Mutating a minibinder against a metallo-beta-lactamase domain

The target was a metallo-beta-lactamase domain-containing protein from a Chloroflexota bacterium.

Target sequence: MIRLAPETSYSVNGVTFMTSARHVHQAETYGFRFGEKLGWITDSAYYDGIAEQHQADVMVIHTVLLHCRAELPHLCLADAERIIRDAKPRLAFLTHYGMTVWRANPQEIAADMTQRLGIEVLAARDGMTVEI

Starting binder: VKELTEEELQAALDELMRRMEGGEYTIRLRFRRDEDGDEIPTLDILDANGNVVHRFVLRFPAQ

Here is the predicted structure of the unmutated complex.
Amino acid sequence: MIRLAPETSYSVNGVTFMTSARHVHQAETYGFRFGEKLGWITDSAYYDGIAEQHQADVMVIHTVLLHCRAELPHLCLADAERIIRDAKPRLAFLTHYGMTVWRANPQEIAADMTQRLGIEVLAARDGMTVEI
Amino acid sequence: VKELTEEELQAALDELMRRMEGGEYTIRLRFRRDEDGDEIPTLDILDANGNVVHRFVLRFPAQ
């Protein structure tokens, strides 16, 4: 049994996944990526390389803050937009919103982001399903 | 996520890899919340025949 390490690829029976760098957060937290299919950025502040480490056809991004707060270990909308612009997924989900994002209408935020990027961005909501 | 421990994640990945047989797979992602408002998204791993060979249930406390 191998303990997971940051930035490490694991391959068993032809299925490969890779852990991210240790996220910038109070607790030990990792994102994950299933091959080129799905990248999931969990709670973190922005760091150089975050987009590349989670690049995939579909990305899910914990986008807690409406506006960036350097003292908080969370991505803001501008961070998420930058990540999506750099990684160029086919589809990105914004999720795990804080109250400021909820009050600012995450569906409209995602629609505006789609228009600016030319990349489909959806605000995740209860019951939403996608096959990847 | 409250959460897979590292050991639980590793065990789930070992089981997934054994079942996938090195072939193509589909991920069915569903965003869900429990009754307390915590996010509990699920990832179903589907084999080439559409059978669910594994399910990951994640948990992220409500913001």

Every structure and every change in binding described here was predicted rather than measured.

1. The first candidate introduced P41L and F56V into the starting binder, the initial baseline. Binder P41 had rested on target W40, and binder F56 on target F34. The variant was predicted to bind less tightly and was dropped. L41 still met target W40, but V56 lay against target H23 and V24. Losing an aromatic pairing may have contributed.

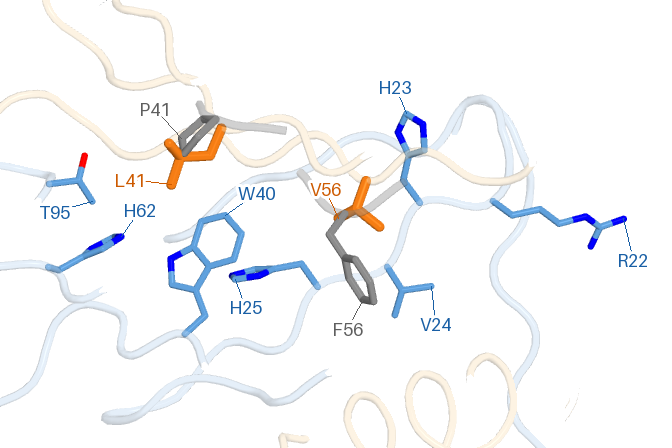
F56V and P41L near target H23, V24 and W40, with the old binder overlaid on the new pose (old side chains gray, new orange, target blue). Here and below, any dashes link polar atoms that lie close in one sampled model; only those that persist from model to model count as bonds in the text.

2. Q10I, F31V, R32E and R33E came together. Binder F31 had contacted target V60, F93, A124 and M128. Binder R33 had bonded to target D126, which binder R32 grazed; Q10 had no steady partner. Judged against the baseline, the mutations greatly diminished predicted binding. No reliable pose emerged. Reduced hydrophobic packing and new negative charges near an aspartate were both plausible causes.

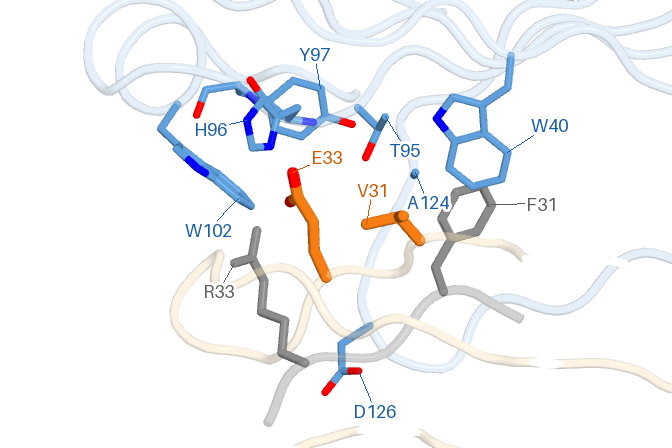
F31V and R33E laid onto the baseline pose, near target W40, A124 and D126.

3. E6Q and M17E altered the binder's helix, where E6 had brushed target E28 and Y30, and M17 had touched target S11. Carrying both, the binder was predicted to bind much like the baseline, which was retained. The pose shifted and neither new residue found a steady partner, suggesting that the old contacts were dispensable.

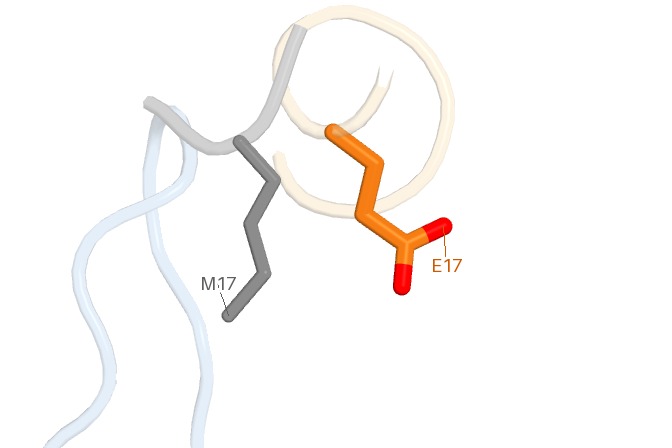
M17E, with the old binder overlaid on the new pose and no target residue close enough to draw.

4. E6D, at that lightly engaged helix position, accompanied L29E. Binder L29 had lain against target W40 and V130, pairing backbones with the latter. This variant was predicted to bind far less tightly than the baseline. It could not be placed with confidence, probably because burying a carboxylate among hydrophobic side chains is costly.

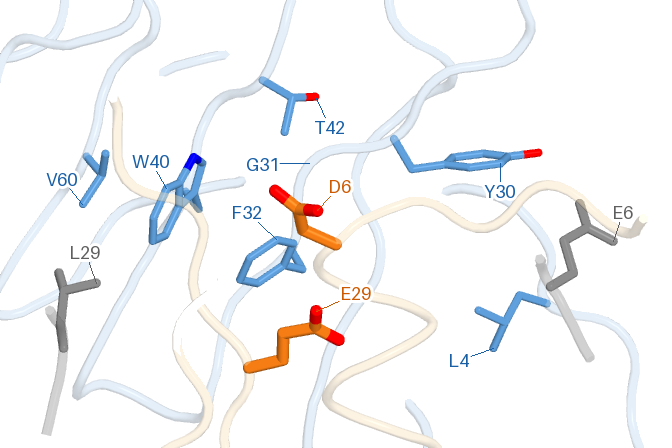
L29E and E6D laid onto the baseline pose, near target Y30, W40 and V60.

5. M17L and F60P replaced the methionine beside target S11 and a ring that had contacted target W40, T42 and H62. Against the baseline, the pair conferred much weaker predicted binding, with no dependable pose. Proline lacks both the aromatic surface and a backbone NH, so it may have disturbed the packing and the binder's third strand together.

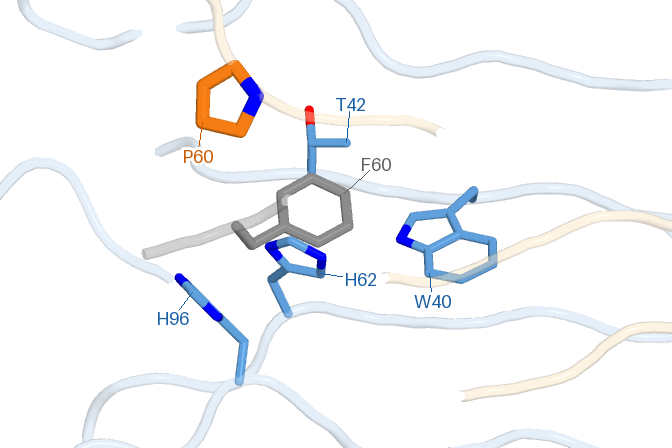
F60P laid onto the baseline pose, near target W40, T42, H62 and H96.

6. R30H was combined with P41V. Binder R30 had only skimmed target M128 and T129, while P41 had touched target W40. With these mutations, the binder was predicted to bind better and became the baseline. H30 met target G127 and hydrogen-bonded to target T129, while V41 kept the tryptophan contact. The new bond, valine's preference for strands, or both could have helped.

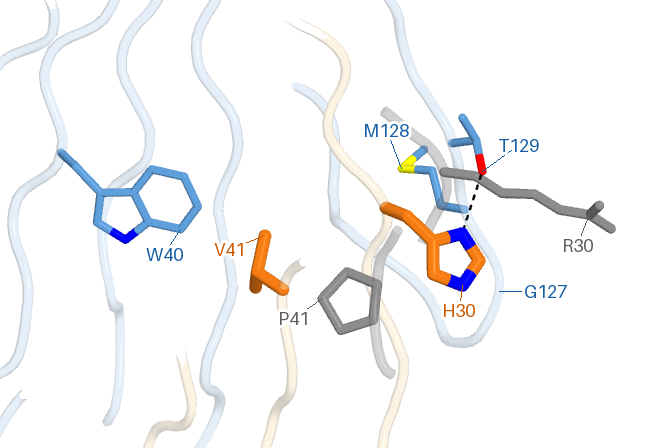
R30H and P41V with target W40, G127, M128 and T129.

7. E6D returned alongside F60Q. Binder E6 had grazed target T29, Y30 and G31, while F60 had contacted target W40, T42, H62 and H96. The variant was predicted to bind far less tightly than the baseline. In a shifted pose, Q60 reached only the two histidines, suggesting that a flexible amide was a poor substitute for a broad nonpolar ring.

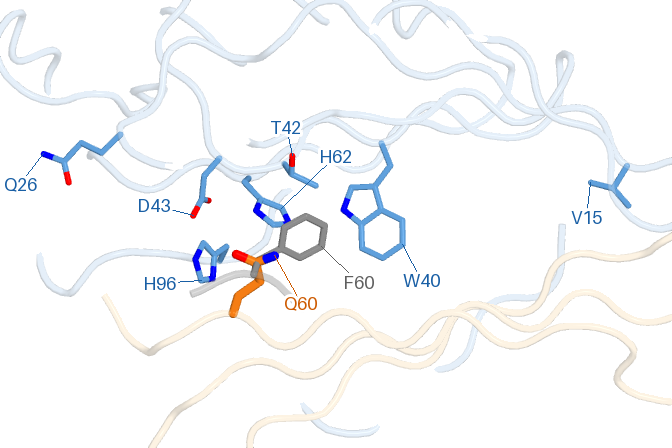
F60Q with target W40, T42, H62 and H96.

8. This candidate carried L9R, A12V, I27T and R28K. Binder L9 had lacked a steady partner, A12 had touched target I2, and R28 had met target T129 and E131. Binder I27 had nestled against target K37, L38 and I132. Relative to the baseline, the set sharply reduced predicted binding and left the pose uncertain. The smaller, more polar threonine may have underfilled its site, although its effect was not isolated.

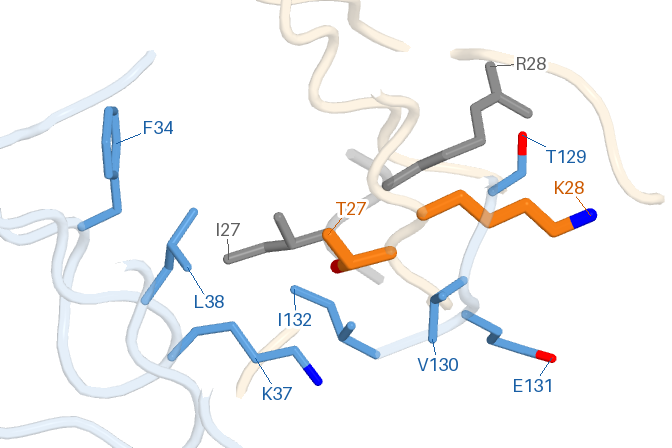
I27T and R28K with target K37, L38, T129, E131 and I132.

9. L9I and I27Y changed the same unengaged leucine and the isoleucine whose backbone had paired with target I132. Carrying them, the binder was predicted to bind far worse than the baseline. No convincing complex formed in the model. Tyrosine may have been too bulky; together with the threonine result, this hinted that position 27 suited a medium-sized aliphatic residue.

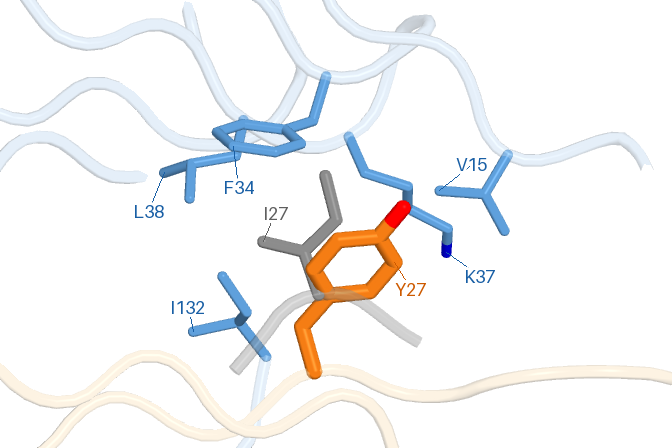
I27Y with target F34, K37, L38 and I132.

10. V1A, L58F, R59L and Q63M were made together. Binder V1 had touched target S9, L58 had met target F17, F32 and W40, and R59 had brushed target T16. Binder Q63 had hydrogen-bonded to target D43 and H96. The variant's predicted binding fell far below the baseline's. The pose moved, F58 lacked the contact with target F17, and M63 touched target V64, H74 and H96 without hydrogen bonds. Crowding at 58 or the lost bonds could have been responsible.

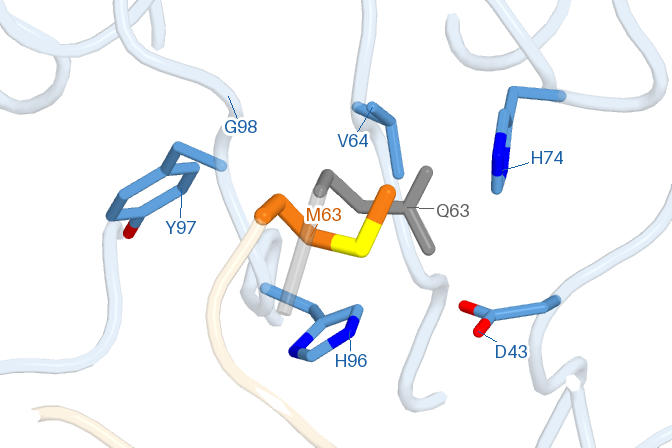
Q63M with target D43, V64, H74 and H96.

11. E3L, A11V, L43K and L58H followed. Binder E3 and A11 had grazed target S11 and I2, respectively; L43 had rested on target F34, and L58 on target F17, F32 and W40. Judged against the baseline, these mutations greatly weakened predicted binding. The pose changed, and of the four only K43 held a steady contact, with target W40. Polar replacements for the leucines probably suited this aromatic surface poorly.

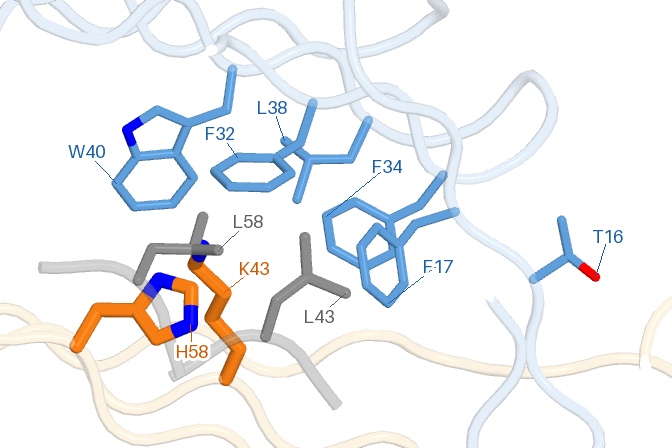
L58H and L43K with target F17, F32, F34 and W40.

12. R28L and L58F replaced the arginine lying along target T129 and E131 and the leucine among target F17, F32 and W40. With both, the binder was predicted to bind far worse than the baseline. After a pose shift, L28 kept only target E131, and F58 again lost target F17. The repetition suggested that a rigid ring fitted poorly at 58, though L58F was never tested alone.

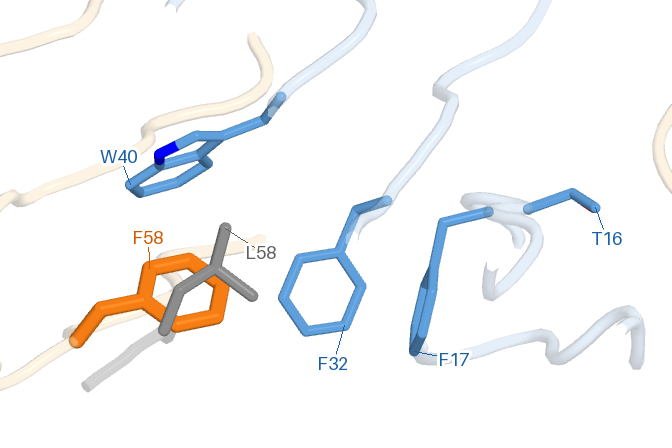
L58F with target T16, F17, F32 and W40.

13. F31S was paired with P61H. In this baseline, binder F31 had contacted target W40, T95 and A124, and the backbone of binder P61 had bonded to target H96. The variant was predicted to bind far less tightly, and no trustworthy pose was found. Serine may have left a cavity, while removing proline may have loosened the binder's tail.

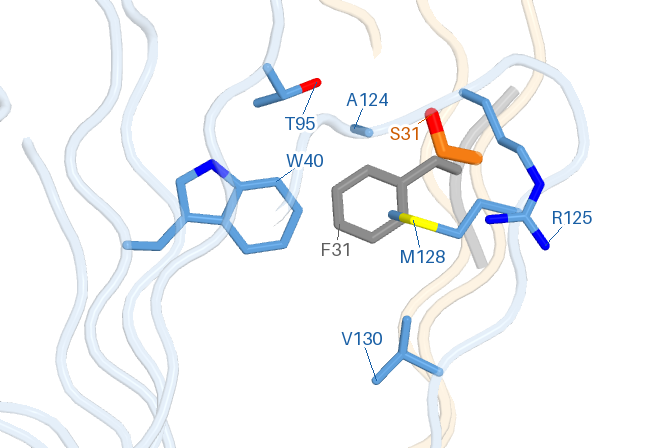
F31S with target W40, T95, A124 and M128.

14. A12V and F31L altered the alanine beside target I2 and the ring against target W40, T95 and A124. Compared with the baseline, they conferred diminished predicted binding. V12 still touched target I2. L31 preserved the backbone bonds to target G127 and M128 but lost the ring's packing, suggesting that hydrophobicity without sufficient size was not enough.

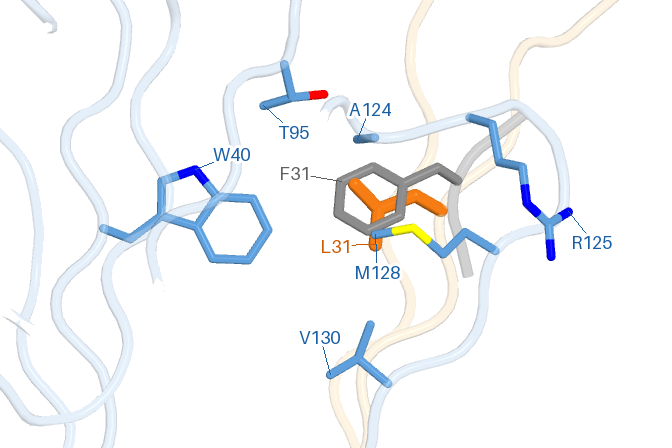
F31L with target W40, T95, A124 and M128.

15. V41A, R55L, F60L and Q63H were combined. Binder V41 had touched target W40, R55 target S20, and F60 target W40, T42, H62 and H96; binder Q63 had bonded to target D43 and H96. So mutated, the binder was predicted to bind far worse than the baseline. A41 kept its partner, but L60 reached only target H62, and H63 lost the bond to target D43. Reduced coverage at 60 was one likely contributor.

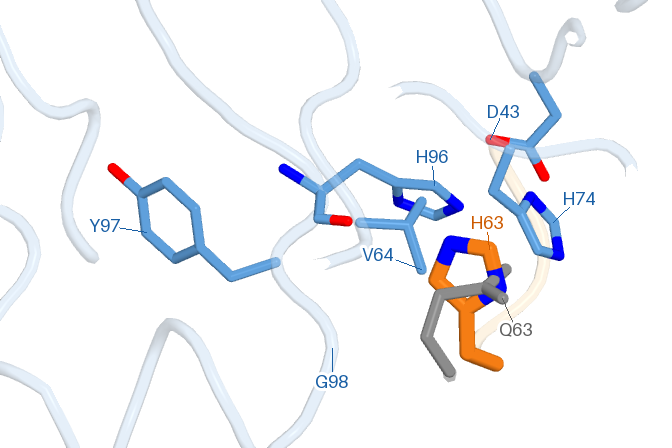
Q63H with target D43, V64 and H96.

16. This candidate contained E3R, E6A, Q10M and F31E. The two glutamates had made only glancing contacts, binder Q10 had bonded to the backbone of target R33, and F31 had sat among target W40, T95 and A124. The variant was predicted to bind far less tightly than the baseline and had no reliable pose. A charge in the largely nonpolar site around binder position 31 was a plausible cause.

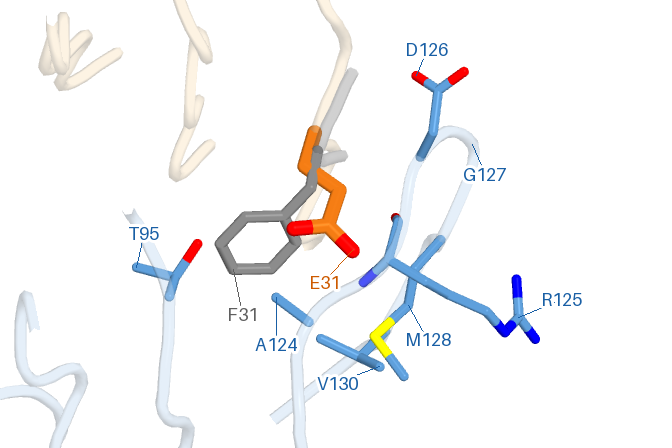
F31E laid onto the baseline pose, near target T95, A124, M128 and V130.

17. Q10A and F56Q replaced the glutamine bonded to target R33 and the ring against target F34. Judged against the baseline, the pair reduced predicted binding. The pose shifted, A10 had no steady partner, and Q56 hydrogen-bonded to the backbone of target M18. That bond apparently did not repay the lost interactions.

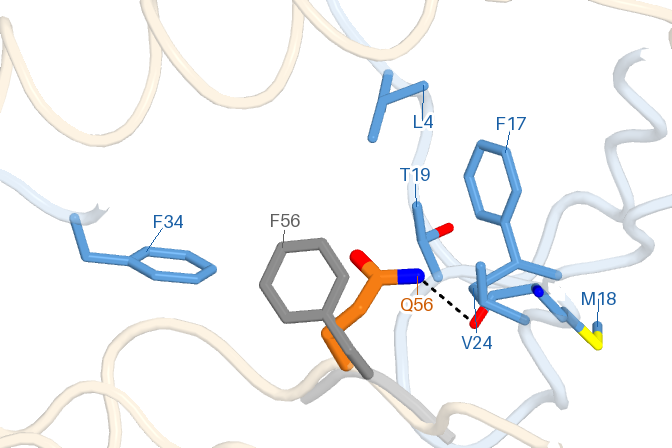
F56Q with target F17, M18 and F34.

18. E6P, E7A, Y25F and F31W were introduced together. Binder E6 had skimmed target T29, Y30 and G31, while binder E7 had no steady partner. Y25 had touched target K37, and F31 target W40, T95 and A124. Carrying all four, the binder was predicted to bind better than the baseline and replaced it. In a shifted pose, P6 met target T29 and F25 added target F34. W31 contacted target F93, A124, M128 and V130, kept its backbone bonds, and hydrogen-bonded to target T95. The larger indole may have filled the site better while supplying a donor, but no single mutation could be credited.

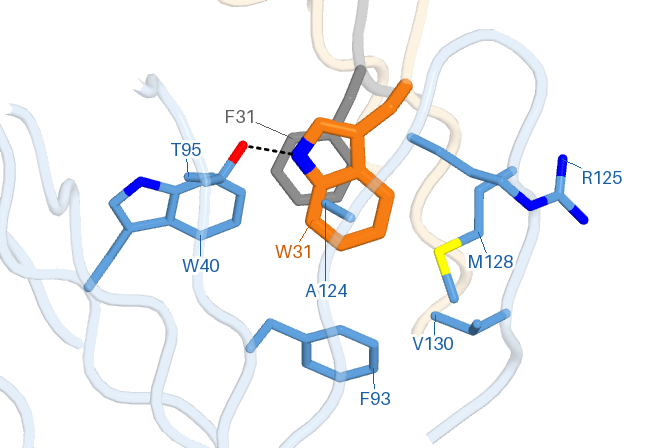
F31W with target F93, T95, A124, M128 and V130.

Candidate 18 was the best overall, with a confidently modelled interface and far better predicted binding than the starting binder. It retained R30H and P41V and added E6P, E7A, Y25F and F31W.

Final binder: VKELTPAELQAALDELMRRMEGGEFTIRLHWRRDEDGDEIVTLDILDANGNVVHRFVLRFPAQ

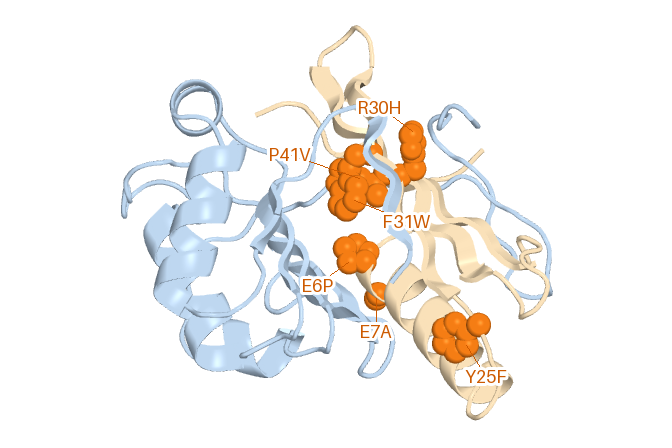
The final complex, with the target pale blue, the binder pale orange and side chains that differ from the start as orange spheres.

The predictions favored a binder strand that paired its backbone, through positions 27, 29 and 31, with target I132, V130, M128 and G127. The preferred side chains were isoleucine at 27, leucine at 29 and a large aromatic at 31, tryptophan in the best design. Histidine at binder position 30 added hydrogen bonds along the same edge.

Around that strand, the models favored nonpolar cover for the target's aromatic residues: binder V41 and F60 on target W40, binder L58 on target F32, and binder F25 and helix leucines on target F34. Keeping phenylalanine at 56 and 60 also appeared preferable, while binder E39 supplied polar contacts to target T95 and H96.

The predictions disfavored candidates with charged or polar replacements at the hydrophobic strand positions, smaller residues at 31 or 60, or rings at 27 or 58. Because every candidate combined mutations, these preferences remained inferences, best supported where several substitutions at one position agreed.